# Editing an antibody Fv against a Rickettsiales UPF0033 domain-containing protein

Target, a UPF0033 domain-containing protein from a Rickettsiales bacterium: MKSFNFIGLKCHLPVLKANKILKNDQENKIFEFLCDDATAPTDFQNLAKNLNNISIEIIDKKGFYKILVKKD

Starting Fv: VH: EVQLVESGGGLVQPGGSLRLSCAASGFDDDVYTTHWVRQAPGKGLEWVASILSVINIIYYADSVKGRFTISADTSKNTAYLQMNSLRAEDTAVYYCARFGIDVDGDDDSYKPYWGQGTLVTVSS VL: DIQMTQSPSSLSASVGDRVTITCRASQSMSPDLAWYQQKPGKAPKLLIYSDDILQSGVPSRFSGSRSGTDFTLTISSLQPEDFATYYCQQGYDYPLKFTFGQGTKVEIK

This is the structural model for those sequences.
Amino acid sequence: MKSFNFIGLKCHLPVLKANKILKNDQENKIFEFLCDDATAPTDFQNLAKNLNNISIEIIDKKGFYKILVKKD
Amino acid sequence: EVQLVESGGGLVQPGGSLRLSCAASGFDDDVYTTHWVRQAPGKGLEWVASILSVINIIYYADSVKGRFTISADTSKNTAYLQMNSLRAEDTAVYYCARFGIDVDGDDDSYKPYWGQGTLVTVSS
Amino acid sequence: DIQMTQSPSSLSASVGDRVTITCRASQSMSPDLAWYQQKPGKAPKLLIYSDDILQSGVPSRFSGSRSGTDFTLTISSLQPEDFATYYCQQGYDYPLKFTFGQGTKVEIK
Repeated sequence: MKSFNFIGLKCHLPVLKANKILKNDQENKIFEFLCDDATAPTDFQNLAKNLNNISIEIIDKKGFYKILVKKD
Repeated sequence: EVQLVESGGGLVQPGGSLRLSCAASGFDDDVYTTHWVRQAPGKGLEWVASILSVINIIYYADSVKGRFTISADTSKNTAYLQMNSLRAEDTAVYYCARFGIDVDGDDDSYKPYWGQGTLVTVSS
Repeated sequence: DIQMTQSPSSLSASVGDRVTITCRASQSMSPDLAWYQQKPGKAPKLLIYSDDILQSGVPSRFSGSRSGTDFTLTISSLQPEDFATYYCQQGYDYPLKFTFGQGTKVEIK
């Protein structure tokens, strides 16, 4: 599992950076993204819907989100 | 040489529909936003709709919400604006614009490209 | 949503004049204002972004500044090719949702 800290990034940047990482990483199947932007949960849900080959779990840590992504 | 070409404008009666296309060529960006901006005769620029197709984030101006639908086909490098329930006040030149995004950079500036526009006339 | 009030709606000036155009935001915002130039029958051209950063290829006589919610485009010495309509645009750094000012037409005196 790889973990990425996107806390402090403006809206839409966390999901855009995650999308690029998921496209380019051919070795890892499980990823963690830390985000405090309020739009991040919705953004990642939209990303999963568009890609069709990932599943996500979003955990609210009261002050930030932990977003777990599994590539199929 | 990058190019954006709008098409699909024309004359339509009130209540009618039109579909605009914005075909992109020559771009090497893989993350971008696409926008429709309109300009009524003798008036200023009015933002209409935007799409970030990689994650399907879409926004509409209040004046077109529920009537217009923006979409994109990234395999054809083309964005669309489906305009339904057209009104006389929708008469305008419709521009598409494309903002490439450097996801790896710390630079938050974007370089916009604009098409030449396509005229939509809504008249009896 | 943030509304942009642009002033003046038009002005007349001579070549060599200093020209100042103002946009006021309805509330405090991040530094993401852009300025565009538009000539008749042409698409808008970006001049300034992020309040005060000059776009590549734009003459240095154009400058932008910010004071609170007031944003200013300045042309230090007006040239014949600068007679056009100018627009401010809010939301440049978050380009999925933006607004334009109503425009300022700069005409020959």

The site is mostly helical, with target L13, V15, L16, K17, N19, K20 and K23 in one stretch and D43, N46, L47, N50 and L51 in another. Target C11 and H12 lie in a loop.

All structures here are computed, and all effects on binding are estimated from them rather than measured. Numbering is sequential along each chain. Each mutant is built on and compared with the reference, meaning the best design so far.

## 1. Heavy-chain D29→F and light-chain Y94→G

If these edits are made, predicted binding is comparable, so the starting design stays the reference. Heavy-chain position 29, in CDR-H1, makes no steady contact either way. In CDR-L3, glycine only grazes target C11, where the tyrosine ring rested. The pose shifts, losing CDR-H3 contacts with target L16, K17 and K20, while heavy-chain D30 gains a backbone hydrogen bond to target N19.

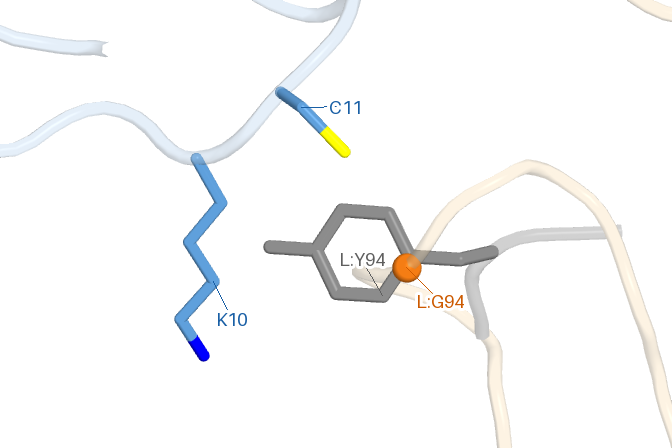
Light-chain Y94→G near target K10 and C11, with the old side chain gray, the new residue orange and target residues blue. Here and below, any dashes link polar atoms that lie close in one sampled model; the text goes by what most predictions agree on, which may be fewer bonds.

## 2. Heavy-chain V54→Y and I55→Y

Against the reference, this pair is predicted to bind worse. Both positions are in CDR-H2: V54 touches target N19 and makes a backbone hydrogen bond to target N50, while I55 sits against target V15, D43 and L47. The mutant cannot be placed reliably. Two aromatic rings may be too bulky here, though neither can be blamed alone.

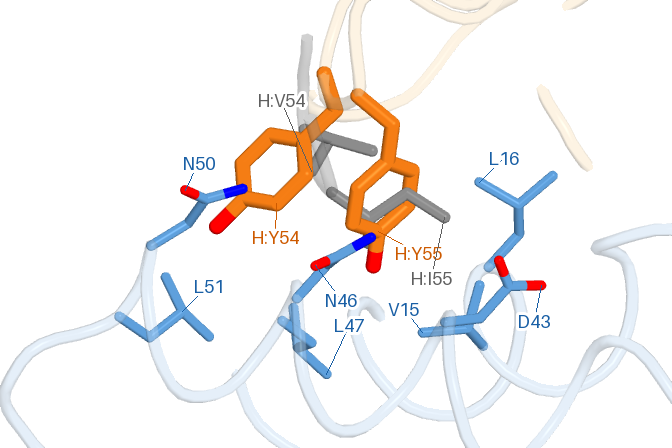
Heavy-chain V54→Y and I55→Y with target V15, D43, L47 and N50.

## 3. Heavy-chain I55→P and V103→E

Relative to the reference, these edits make a poorer predicted binder, with no dependable pose. Proline removes the branched side chain lying against target V15 and L47 and constrains the backbone. In CDR-H3, glutamate puts a charge where valine meets target L16 and K17. Either could spoil nonpolar packing.

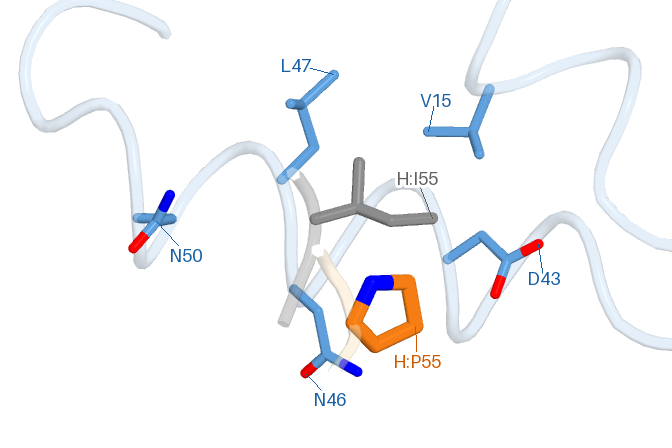
Heavy-chain I55→P with target V15, D43, N46, L47 and N50.

## 4. Heavy-chain N56→Q

The binder with N56→Q is a comparable hit in the prediction, and the edit is dropped. This CDR-H2 residue brushes target N46 and N50 before, and only N50 after. As the pose moves, heavy-chain Y59 gains contact with target H12, perhaps offsetting the loss of heavy-chain V54's bond to target N50 and heavy-chain I55's contact with target D43.

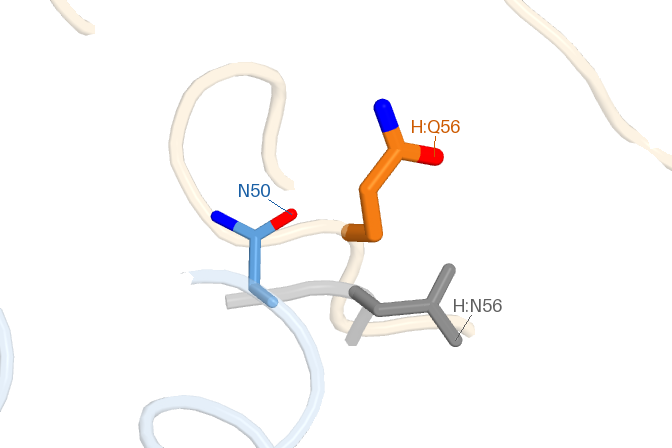
Heavy-chain N56→Q beside target N50.

## 5. Heavy-chain V54→L and D107→R

If both edits are made, binding is expected to be far better, and this mutant becomes the reference. Leucine keeps the contact with target N19 and the backbone bond to N50, and also reaches L47. Elsewhere, heavy-chain D30 and I55 gain target K23 and H12 respectively, and light-chain Y94 gains target L16.

A longer aliphatic side chain meeting a target leucine is a plausible explanation. However, although CDR-H3 position 107 has no steady contact before or after, its charge reversal could also contribute.

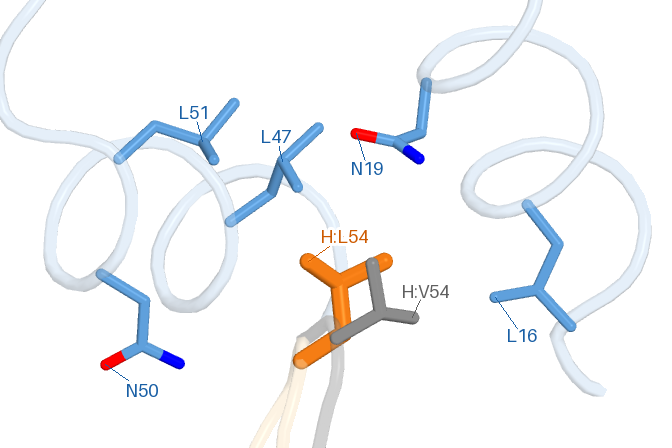
Heavy-chain V54→L with target L16, N19, L47, N50 and L51.

## 6. Heavy-chain L54→R and I101→W

Set against the new reference, this mutant comes out far worse in predicted binding, and its pose is uncertain. Arginine brings a charge to where leucine meets target L47. Tryptophan adds bulk at a CDR-H3 position with no steady contact in the reference. Either could be responsible.

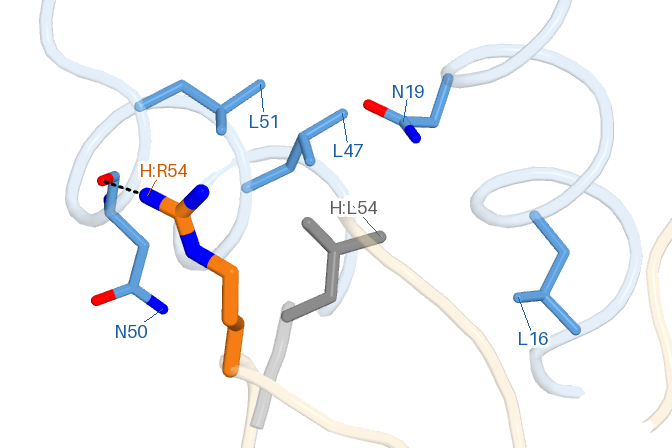
Heavy-chain L54→R with target L16, N19, L47, N50 and L51.

## 7. Heavy-chain I57→A

Relative to the reference, I57→A makes a better predicted binder, and it is carried forward with heavy-chain L54 and R107. This CDR-H2 position lies against target H12 with either side chain, so the contacts do not explain the gain. A small methyl group may simply fit more easily beside the histidine.

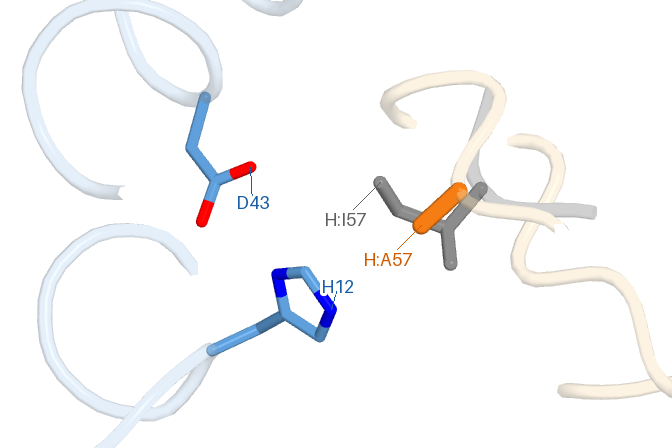
Heavy-chain I57→A with target H12 and D43.

## 8. Heavy-chain A57→T and V103→D

The binder with these edits is predicted to be a far weaker hit. Threonine only skims target H12, and aspartate loses valine's contacts with target L16, K17 and K20. The pose shifts and new contacts form, but heavy-chain D102 loses its salt bridge to target K20, and light-chain Y94 leaves target L13.

Both mutants with an acid at heavy-chain position 103 fare poorly despite the nearby lysines, perhaps because this position needs to cover leucine and the lysines' nonpolar stems. Each carries a second edit, though.

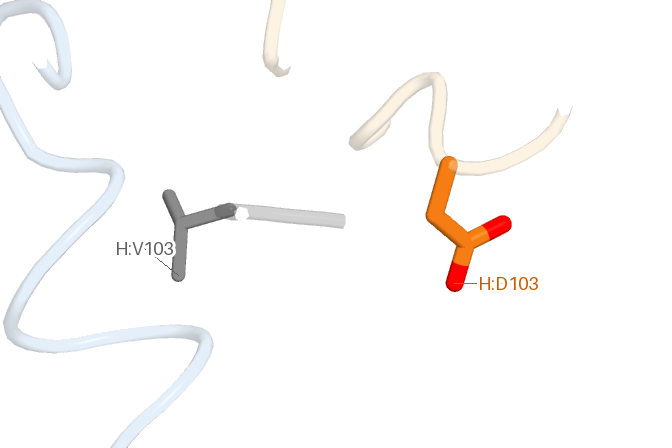
Heavy-chain V103→D, with the old binder laid onto the new pose and no target residue close enough to draw.

## 9. Heavy-chain Y110→A

If Y110→A is made, modelled binding is comparable, and the reference stands. Neither residue at this CDR-H3 position steadily touches the target, which may be why the ring is dispensable. A backbone hydrogen bond appears between heavy-chain V103 and target K17 without evident benefit.

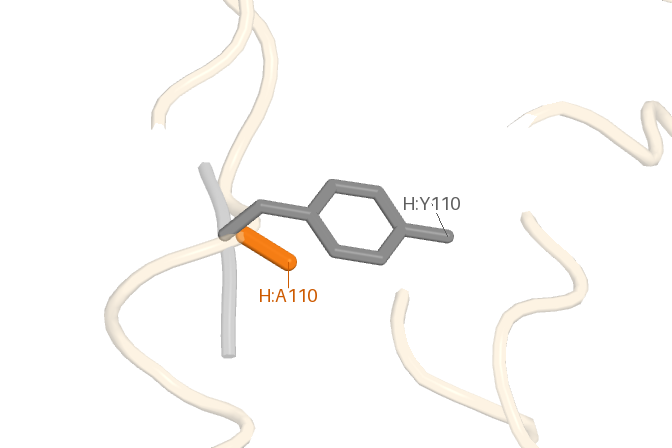
Heavy-chain Y110→A, with no target residue close enough to draw.

## 10. Heavy-chain A57→P

Compared with the reference, A57→P is computed to bind worse. Proline still meets target H12, and heavy-chain V103 gains a backbone bond to target K17, but heavy-chain I55 loses its backbone bond to target N46. The rigid ring may distort CDR-H2.

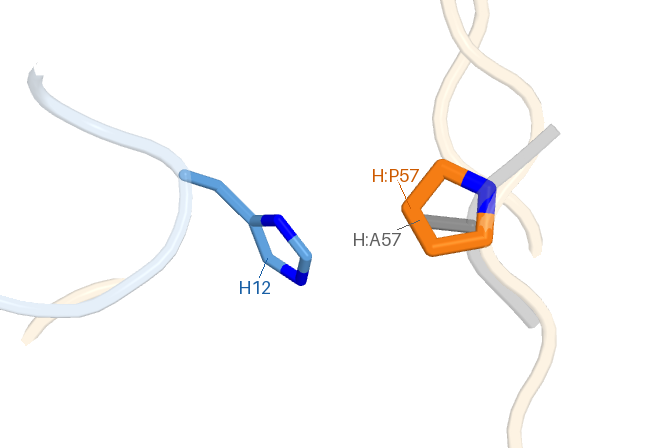
Heavy-chain A57→P beside target H12.

## 11. Heavy-chain T33→I

Relative to the reference, T33→I makes an equivalent predicted binder and is not kept. This CDR-H1 position has no lasting contact either way. Light-chain L96 picks up target H12, while light-chain Y94 lets go of target L13.

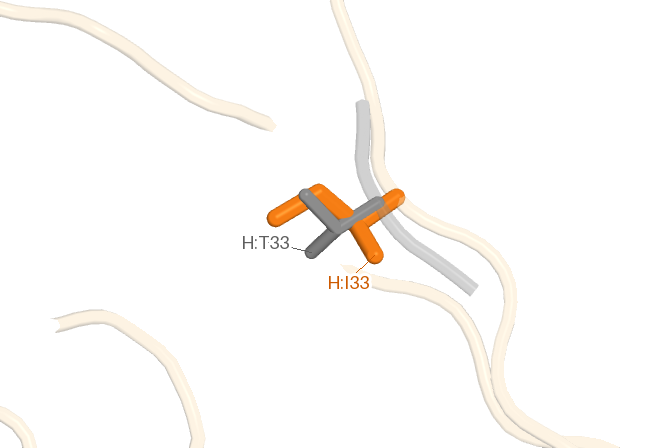
Heavy-chain T33→I, with no target residue near enough to show.

## 12. Heavy-chain Y59→W

The binder with Y59→W is expected to be a weaker hit. This CDR-H2 tyrosine hydrogen-bonds to target H12, whereas tryptophan only rests against it. The hydroxyl probably supplies a polar contact that a larger ring cannot replace.

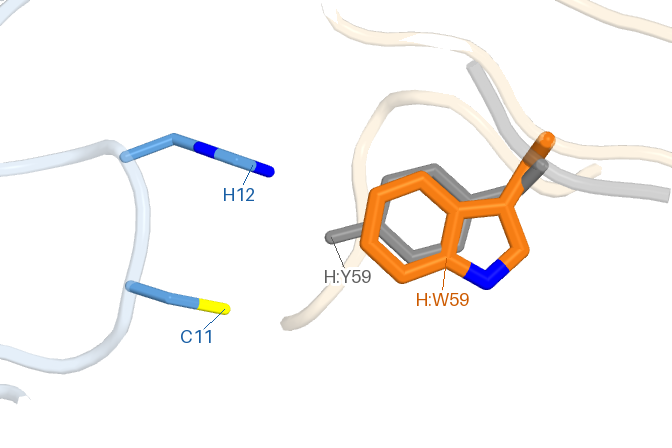
Heavy-chain Y59→W with target C11 and H12.

## 13. Heavy-chain G105→R and light-chain L96→K

If these edits are made, predicted binding is comparable, and neither is kept. CDR-H3 position 105 has no steady contact in either form. In CDR-L3, lysine gives up leucine's faint touch on target H12, and Y94 loses target L13. Neither new charge finds a steady target partner.

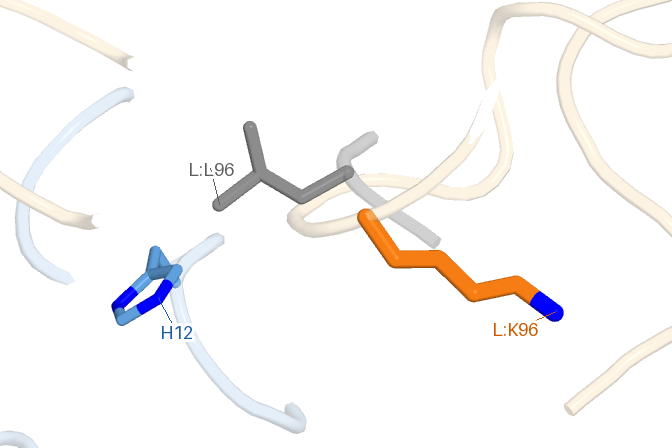
Light-chain L96→K near target H12.

## 14. Heavy-chain V31→I and light-chain L96→K

Against the reference, predicted binding for this pair is worse. In CDR-H1, valine grazes target L16 and N19, while isoleucine presses against L16. Light-chain position 96 trades a marginal contact with target H12 for one with C11. The contacts offer no clear cause. Mutant 13 tolerates L96→K, which casts suspicion on V31→I without isolating it.

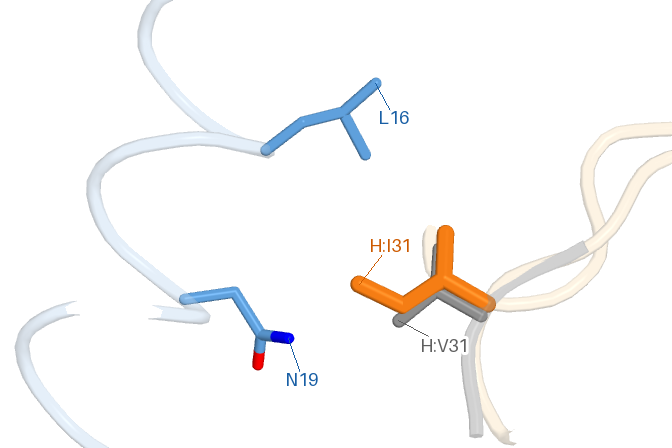
Heavy-chain V31→I with target L16 and N19.

## 15. Light-chain Y94→R

Relative to the reference, Y94→R makes an equivalent binder in the model and is not kept. Tyrosine lies against target L13 and L16, whereas arginine only brushes C11, H12 and L13. As in mutant 1, the ring appears replaceable.

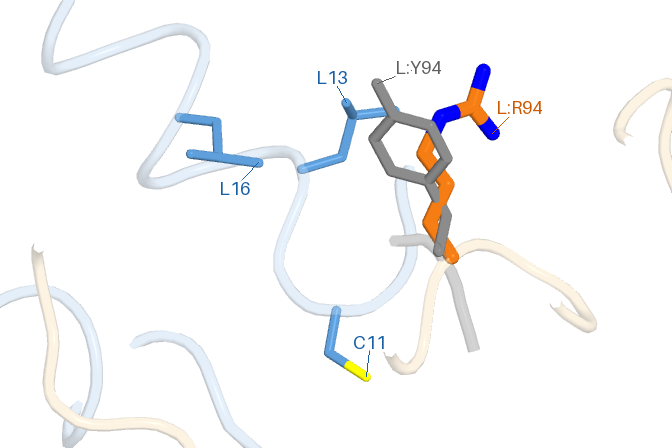
Light-chain Y94→R with target C11, L13 and L16.

## What this target wants from a binder

The best design is mutant 7, carrying heavy-chain V54→L, I57→A and D107→R. It is predicted to bind far better than the start, with moderate confidence in the modelled interface.

Final Fv: VH: EVQLVESGGGLVQPGGSLRLSCAASGFDDDVYTTHWVRQAPGKGLEWVASILSLINAIYYADSVKGRFTISADTSKNTAYLQMNSLRAEDTAVYYCARFGIDVDGDRDSYKPYWGQGTLVTVSS VL: DIQMTQSPSSLSASVGDRVTITCRASQSMSPDLAWYQQKPGKAPKLLIYSDDILQSGVPSRFSGSRSGTDFTLTISSLQPEDFATYYCQQGYDYPLKFTFGQGTKVEIK

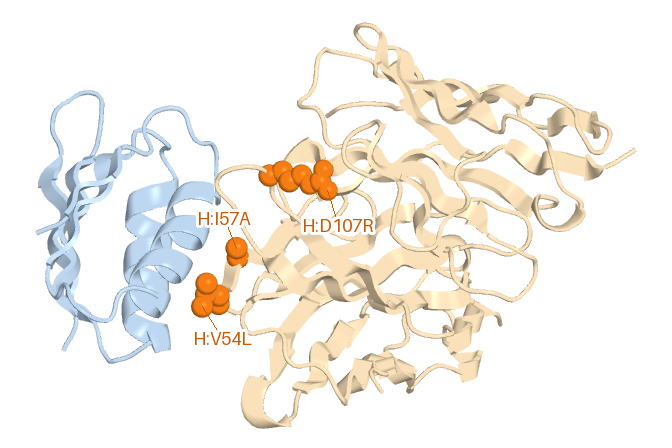
The final complex, with the target pale blue, the binder pale orange and side chains that differ from the start as orange spheres.

The predictions favor an interface centered on CDR-H2. Heavy-chain L52, L54 and I55 supply aliphatic side chains for target V15, L16 and L47, and the latter two form backbone bonds to target N50 and N46. Beside target H12, a small alanine is favored at heavy-chain 57 and a hydrogen-bonding tyrosine at 59.

Heavy-chain V103 provides nonpolar contact with target L16, K17 and K20. Heavy-chain D30 and D102 form salt bridges with target K23 and K20 respectively, though no edit tests them. Light-chain 94 and heavy-chain 33, 56 and 110 tolerate the replacements tried.

The predictions disfavor proline at heavy-chain 57 and tryptophan at 59. Less certainly, since the evidence comes from paired edits, they favor keeping heavy-chain 54 free of tyrosine and arginine, 55 free of tyrosine and proline, and 103 free of acidic side chains.